Biochemist: Which surface does this antibody Fv cover on its target, an IDEAL domain-containing protein from Bacilli?

Target sequence: MDKYYSYTDFLKAVSQQSTEHHAEKLLNEIYLDLFISRLQRMQRIEQLKLLIDTSLDQKNEQAFYSYTTELKELLETVS

Starting design: VH: QVQLQESGPGLVKPSQTLSLTCSFSGFSSSTDDVFWGWIRQPSGKGLEWLAYIFFFGLTSYNPSLKSRLTISKDTSKNQVSLKITSVTAADTAVYFCARSEDFTLAYWGQGTLVTVSS VL: DIQMTQSTSSLSASVGDRVTITCRASQRIGYNLAWYQQKPGKAVKLLIYYASNLQSGVPSRFSGSGSGTDYTLTISSLQQEDFATYFCQQTHGTRSTFGQGTKLEIK

Co-folded model of the target and the binder:
């Protein structure tokens, strides 16, 4: 009786524990990726604002167009 | 000036654990967006990303190697370490550490060769 | 994961030439692309980040461009010291992928 149900229960516990641990690790990886991706976007937006100001000061139309295009694309992905 | 130097065993036997250390100095005090990475390059081949460790201590691993990799950081010693378990000849490569700036690997070490051979 | 493809593995050019190296992502990467230079016996050097930003200390003959899935590194007037292998890297999020590399041979 002890041998019979303990082996089956052990296999279920190992399987269920493995599934729960895997799911938790996957959620943490997704959360980390979303967090880092947000920080990257926020930092680039601030850098682009500075680069746009510099391009205006230097009257660099090509750089201004490029940076404003990138900024527009980044702001659209936030939504 | 930021400086990075890899240190490793040179030669490791198959099935053993490869341990690498990156010593760093001269970095700025800003840590909010700094992360460290390990990259390897087999002879005559391209660069392969292995792992990142972020400023808050969380880690990310190359999925094809994930179960074998451990990256860690000891800020008191200014060191970042990588362990690779159960090595084979396929792990023979030059190993680089790198430090980020602007979410990009701006500073790289010179690399250290590790050969896995019987 | 995102695959990065540099379709040209090696490329020959003369000093003074304009050289373009291409890199293609398997999906859109939103300007999260870096270019690196590797010379034998030297540390890997970052050239370009965010697709088009020149890293401090890199000569102005290097430039980067592209968007979406297609990116290029341009050397406007090739110099003797520019023979090296060039790698692109997608830099989005917590994972990273390098292109296979393009070896630039001068002559």
């Amino acid at each position: 009786m002890d041998k019979y149900y303990s082996y089956t229960d052990f296999l279920k516990a190992v399987s269920q524990q493995s599934t729960e641990h895997h799911a938790e690790k996957l959620l943490n990886e997704i959360y980390l990726d979303l967090f880092i991706s947000r920080l990257q976007r926020m930092q680039r937006i601030e850098q682009l604002k500075l680069l746009i100001d510099t391009s205006l000061d230097q009257k660099n139309e090509q750089a201004f167009y490029s940076y404003t295009t990138e900024l527009k694309e980044l702001l659209e992905t936030v939504s | 000036q930021v400086q990075l130097q890899e240190s490793g065993p040179g030669l490791v036997k198959p099935s053993q654990t490869l341990s690498l250390t990156c010593s760093f100095s001269g970095f700025s005090s800003s840590t909010d967006d700094v992360f460290w990475g390990w990259i390897r390059q087999p002879s005559g081949k391209g660069l392969e990303w292995l792992a990142y460790i972020f400023f808050f201590g969380l880690t990310s691993y190359n999925p094809s190697l994930k179960s074998r990799l451990t990256i860690s950081k000891d800020t008191s010693k200014n060191q970042v370490s990588l362990k690779i378990t159960s090595v084979t000849a396929a792990d023979t490569a030059v190993y680089f550490c790198a430090r980020s700036e602007d979410f990009t690997l701006a500073y790289w070490g010179q690399g250290t060769l590790v050969t896995v051979s019987s | 994961d995102i695959q990065m493809t540099q379709s040209t593995s090696s490329l020959s050019a003369s000093v003074g030439d304009r050289v373009t190296i291409t890199c293609r992502a398997s999906q859109r990467i939103g300007y999260n692309l870096a270019w690196y230079q590797q010379k034998p016996g030297k540390a890997v050097k970052l050239l370009i980040y965010y697709a088009s930003n020149l890293q401090s200390g890199v000569p102005s003959r290097f430039s980067g461009s592209g968007s979406g899935t297609d990116y290029t590194l341009t050397i406007s007037s090739l110099q003797q010291e520019d023979f090296a292998t060039y790698f692109c890297q997608q830099t989005h999020g917590t994972r990273s992928t390098f292109g296979q590399g393009t070896k630039l041979e001068i002559k």

Structural biologist: A helical one, with hydrophobic L32, I36 and L39 beside polar Q40, Q43, R44 and Q47, and acidic E70 and E73 farther along. Every structure and every shift in binding here is computed rather than measured. Numbering is sequential along each chain; antibody residues carry VH or VL, and the rest are the target's.

Biochemist: The first round pairs VL T91L with VL T94W. What do those threonines do?

Structural biologist: VL T91 makes a backbone hydrogen bond to Q40, while VL T94 lies against L32, D33 and I36 and hydrogen-bonds to D33. The variant ranks far below the reference, meaning the best design so far. It has no reliable pose, though tryptophan may be too bulky for that snug site.

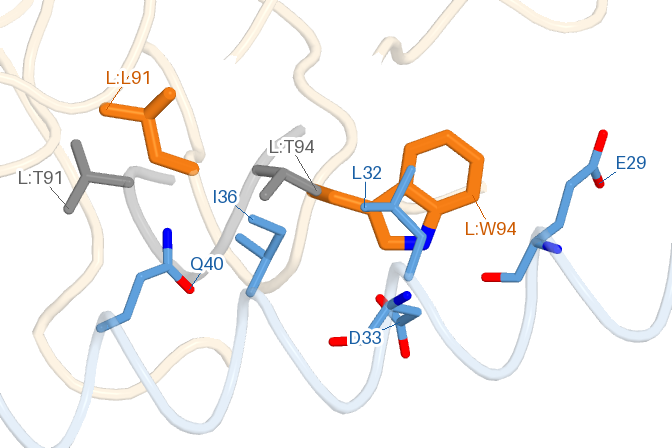
VL T94W and VL T91L near target L32, D33, I36 and Q40, with old side chains gray, new ones orange and target residues blue. Here and below, any dashes link polar atoms that lie close in one sampled model; a bond that most other predictions lack is treated as absent in the text.

Biochemist: What about VH F103H with VL Y31N?

Structural biologist: VH F103 rests on I36, L39, Q40 and Q43; VL Y31 lies against E70 and E73, hydrogen-bonding to the latter. Predicted affinity falls sharply, and the binder's placement is uncertain. Smaller, more polar side chains probably cannot replace the packing of those rings.

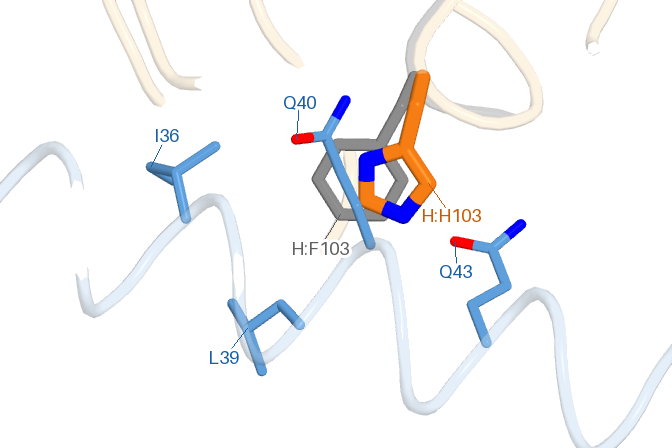
VH F103H overlaid on the reference pose, with target I36, L39, Q40 and Q43.

Biochemist: And VH F103W with VL N53Y?

Structural biologist: The phenylalanine covers that same patch, and VL N53 hydrogen-bonds to R44. This is a poorer predicted binder. Tryptophan still covers I36, L39 and Q40 and bonds to Q43, while tyrosine keeps the R44 bond and packs against R44 and Y67. However, VH D102 loses its hydrogen bond to Q47, so the larger rings may disturb their surroundings.

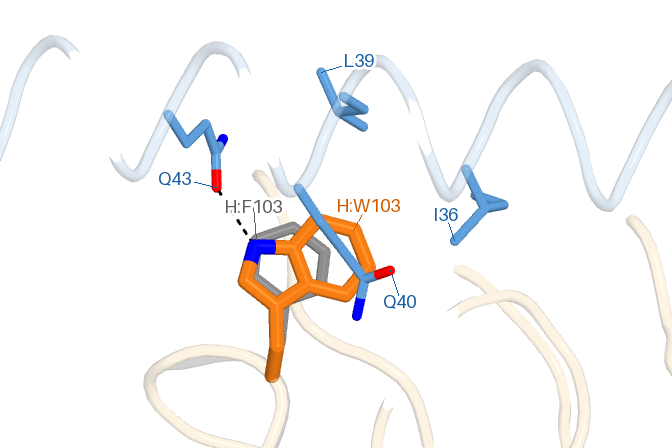
VH F103W with target I36, L39, Q40 and Q43, the old binder overlaid on the new pose.

Biochemist: How does VH F103L fare with VL R95Y?

Structural biologist: Unlike VH F103, VL R95 has no consistent contact. The pair scores below the reference. Leucine reaches only L39 and Q40, and the tyrosine finds no steady partner. The pose shifts, adding VH contacts but costing the Q47 bond and VL Y31's bond to E73. Phenylalanine seems to fit this patch best.

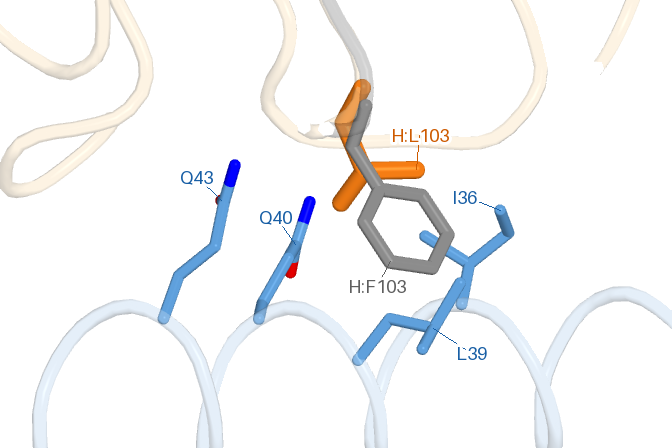
VH F103L with target I36, L39, Q40 and Q43, the old binder overlaid on the new pose.

Biochemist: What happens with VL G30F and VL T91R?

Structural biologist: The glycine has no steady partner, and the threonine has its backbone bond to Q40. The changes are predicted to be tolerated, leaving the reference in place. Phenylalanine reaches T77, arginine bonds to Q40, and VH gains contacts, but VL H92 and VL G93 lose their hydrogen bonds. Gains and losses may cancel.

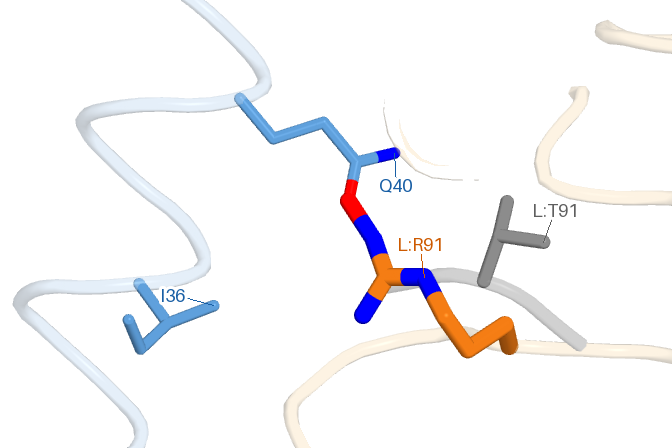
VL T91R beside target I36 and Q40.

Biochemist: Next, VH L58F with VL Y50E?

Structural biologist: VH L58 sits against L32, and VL Y50 against R44. The variant ranks far lower, with no dependable structure. Glutamate near arginine sounds attractive, but losing the tyrosine's packing could outweigh that, or the phenylalanine could crowd L32.

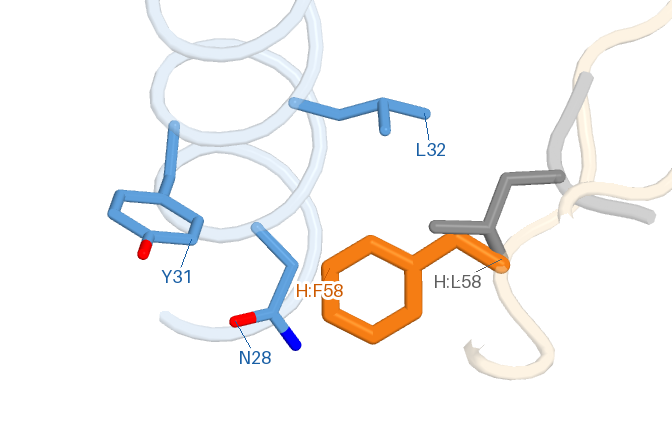
VH L58F near target N28, Y31 and L32.

Biochemist: And VL Y31K with VL Y50D?

Structural biologist: The first tyrosine covers E70 and E73, the second R44. The pair is predicted to be severely damaging. No trustworthy pose emerges, but I infer that complementary charges are poor substitutes for broad rings lying along these charged side chains.

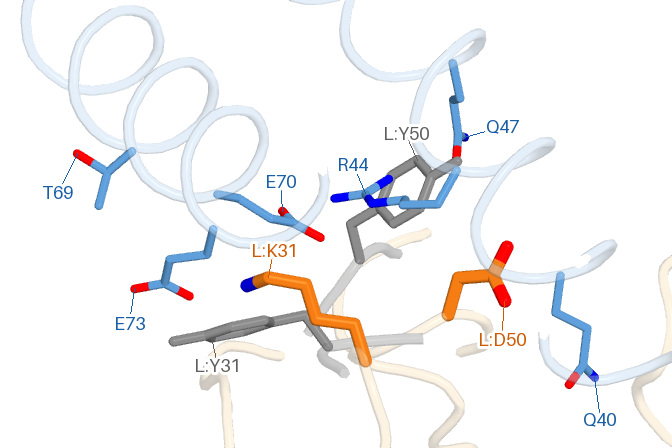
VL Y31K and VL Y50D near target R44, E70 and E73.

Biochemist: What of VL G93Y with VL T94N?

Structural biologist: VL G93 makes a backbone hydrogen bond to Q40, and VL T94 meets L32, D33 and I36. This scores far below the reference and cannot be placed confidently. This stretch of CDR-L3 may need glycine's flexibility, threonine's compact mix of methyl and hydroxyl, or both.

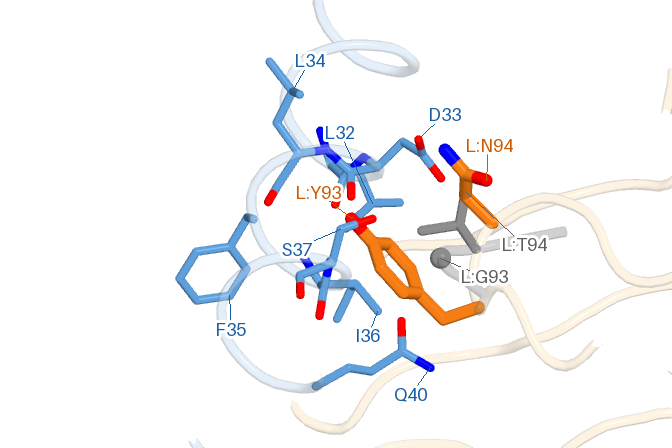
VL G93Y and VL T94N overlaid on the reference pose, near target L32, D33, I36 and Q40.

Biochemist: How about VL N53Q with VL T91D?

Structural biologist: The originals hydrogen-bond to R44 and Q40, respectively. Predicted affinity is about level, so the reference stays. Both bonds survive, plausibly because glutamine keeps the amide and a backbone bond needs no particular side chain.

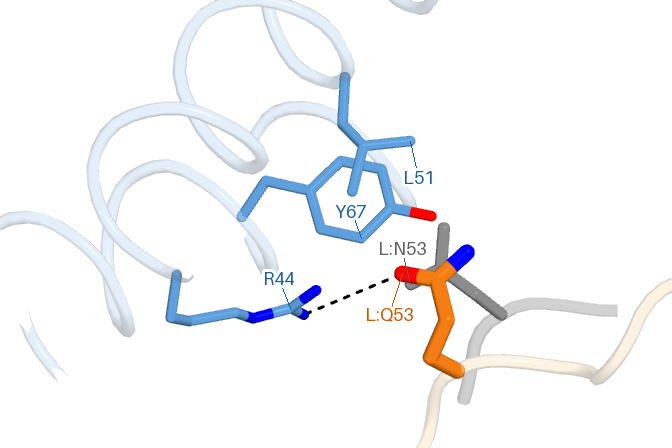
VL N53Q with target R44, L51 and Y67.

Biochemist: And VH F55L with VH L58Y?

Structural biologist: VH F55 has no stable contact, while VH L58 touches L32. The result is a much poorer predicted binder, with an unresolved pose. Both aromatic replacements of VH L58 accompany large losses, suggesting limited room, although neither occurs alone.

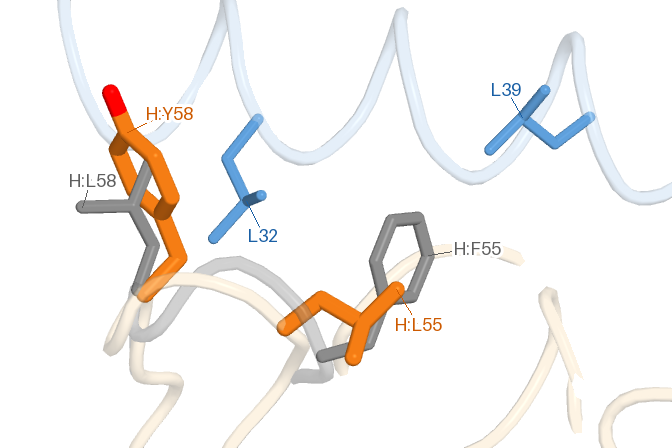
VH L58Y and VH F55L overlaid on the reference pose, near target L32 and L39.

Biochemist: What comes of VH D102N with VL N53S?

Structural biologist: The aspartate hydrogen-bonds to Q47, the asparagine to R44. This variant ranks higher and becomes the reference, carrying both changes forward. Both bonds persist, and VH F55 now settles against L11, F35 and I36. A neutral amide or a shorter side chain may let the antibody seat better on the hydrophobic patch.

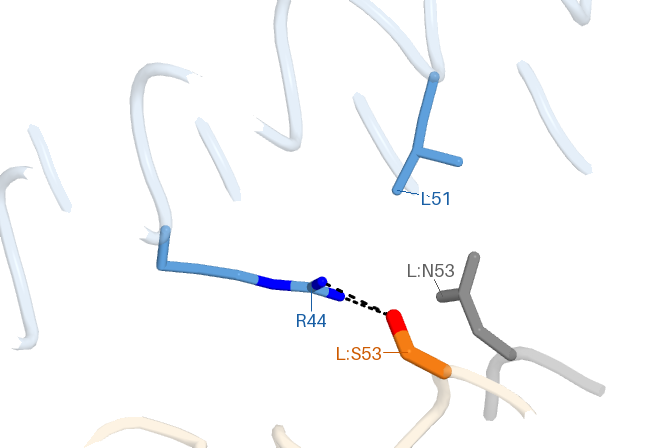
VL N53S beside target R44 and L51.

Biochemist: From there, VH F55Y with VH N102D?

Structural biologist: VH F55 has those hydrophobic contacts, and VH N102 bonds to Q47. The variant ranks about the same and is not kept. Tyrosine makes no steady contact, aspartate keeps the Q47 bond, and VH D33 gains one to Q43, perhaps compensating. This hints that VL S53 matters more to the previous gain, without isolating it.

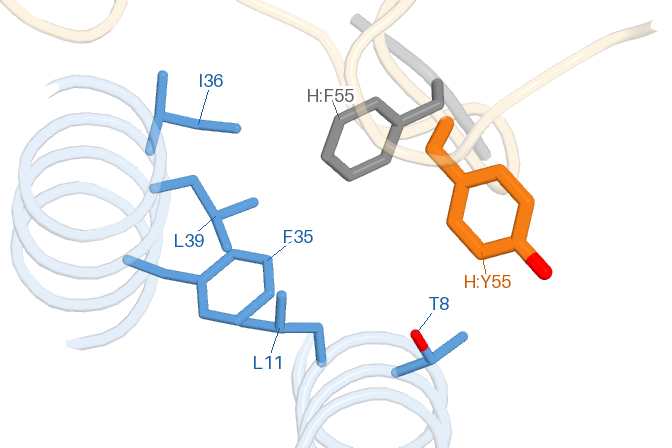
VH F55Y near target L11, F35, I36 and L39.

Biochemist: What about VL Y49E with VL H92L?

Structural biologist: VL Y49, in the framework, only grazes Q47, and VL H92 hydrogen-bonds to S37. Predicted affinity rises, and both changes enter the reference. Glutamate bonds to Q47, leucine just brushes S37 and Q40, and VL N32 gains a bond to Q40. The new bonds may help, but other contacts vanish, including VL Y50's bond to Q43, so the cause is unclear.

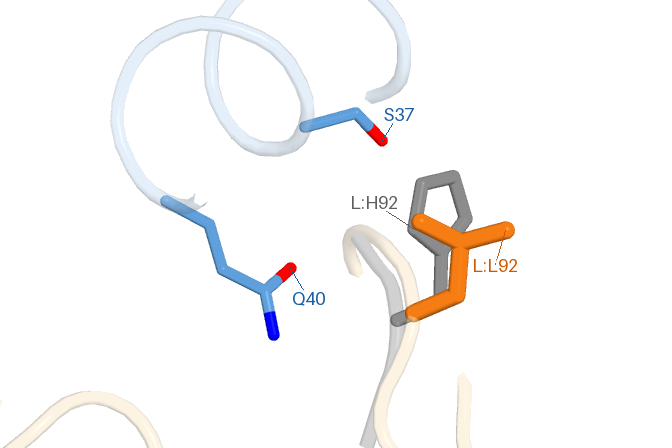
VL H92L beside target S37 and Q40.

Biochemist: And VL G30L with VL E49Y?

Structural biologist: The glycine still lacks a steady partner, and the glutamate has its Q47 bond. Together the changes are predicted to be advantageous, giving a new reference. Leucine lies against E73, L74 and T77, while the restored tyrosine hardly reaches Q47. VH N102 and VL Y50 gain hydrogen bonds as VL N32 loses its own. Added nonpolar packing around L74 is a plausible contributor.

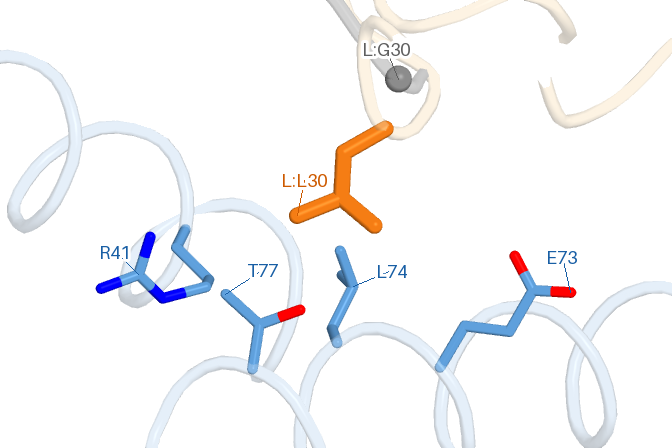
VL G30L with target R41, E73, L74 and T77.

Biochemist: How do VL L30H and VL L92H compare?

Structural biologist: The first leucine covers E73, L74 and T77; the second skims S37 and Q40. The variant scores below the reference. VL H92 recovers its S37 bond, but VL H30 makes only glancing contact, so the lost packing may outweigh the regained bond.

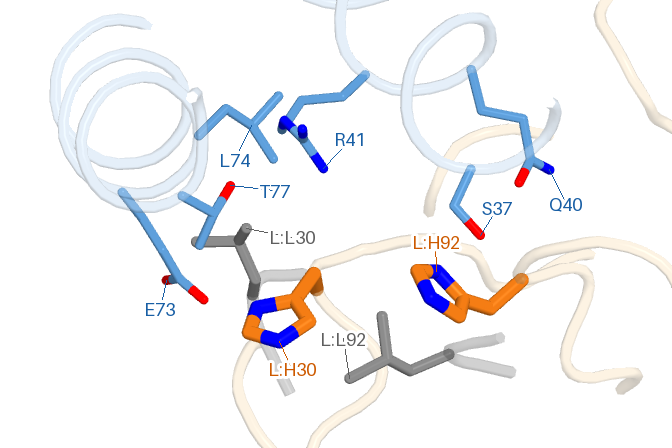
VL L30H and VL L92H near target S37, Q40, E73, L74 and T77.

Biochemist: And VL N32E with VL G93K?

Structural biologist: VL N32 lightly touches Q40, and VL G93 has its backbone bond there. Predicted affinity falls steeply, with no credible pose to inspect. Crowding Q40 with charged side chains may be costly, and again a replacement of this glycine accompanies a large loss.

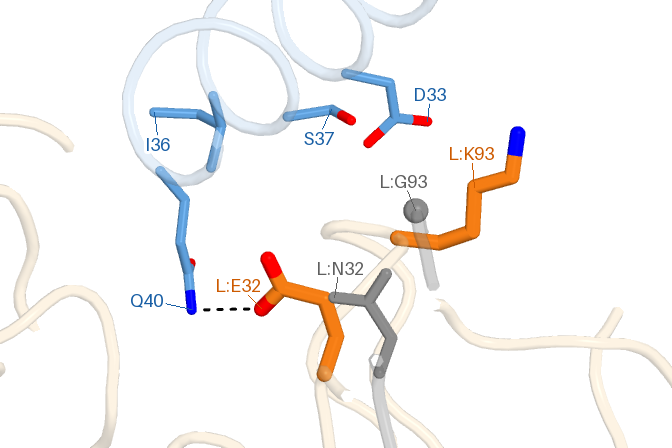
VL G93K and VL N32E near target D33, I36, S37 and Q40.

Biochemist: Which design stands best overall?

Structural biologist: The reference from round fourteen, carrying VH D102N, VL G30L, VL N53S and VL H92L. It ranks far higher than the start, with a confidently predicted interface.

Its sequence: VH: QVQLQESGPGLVKPSQTLSLTCSFSGFSSSTDDVFWGWIRQPSGKGLEWLAYIFFFGLTSYNPSLKSRLTISKDTSKNQVSLKITSVTAADTAVYFCARSENFTLAYWGQGTLVTVSS VL: DIQMTQSTSSLSASVGDRVTITCRASQRILYNLAWYQQKPGKAVKLLIYYASSLQSGVPSRFSGSGSGTDYTLTISSLQQEDFATYFCQQTLGTRSTFGQGTKLEIK

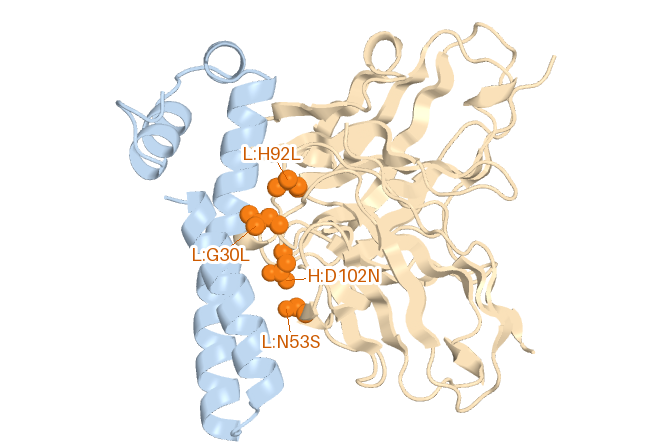
The whole final complex, with the target pale blue, the binder pale orange and side chains differing from the start as orange spheres.

Biochemist: So what does this target want from a binder?

Structural biologist: The predictions favor hydrophobic cover over L32, F35, I36 and L39, supplied by VH F54, VH F55, VH L58 and VH F103. They favor tyrosines at VL 31 and VL 50, against E70, E73 and R44, and leucine at VL 30, reaching L74. Compact VL G93 and VL T94 hold Q40 and D33, while VL 91 accepts other polar residues that keep a Q40 bond. Small hydrogen-bonding side chains suit VH 102, facing Q43 and Q47, and VL 52 and VL 53, facing R44. Salt bridges join VH K66 to E29 and VL R28 to E73, whereas the S37 bond appears dispensable.

The predictions disfavor replacing VH F103, putting rings at VH 58, enlarging VL G93 or VL T94, and trading the contact tyrosines for charges. Since the changes come in pairs, each single-position preference remains an inference.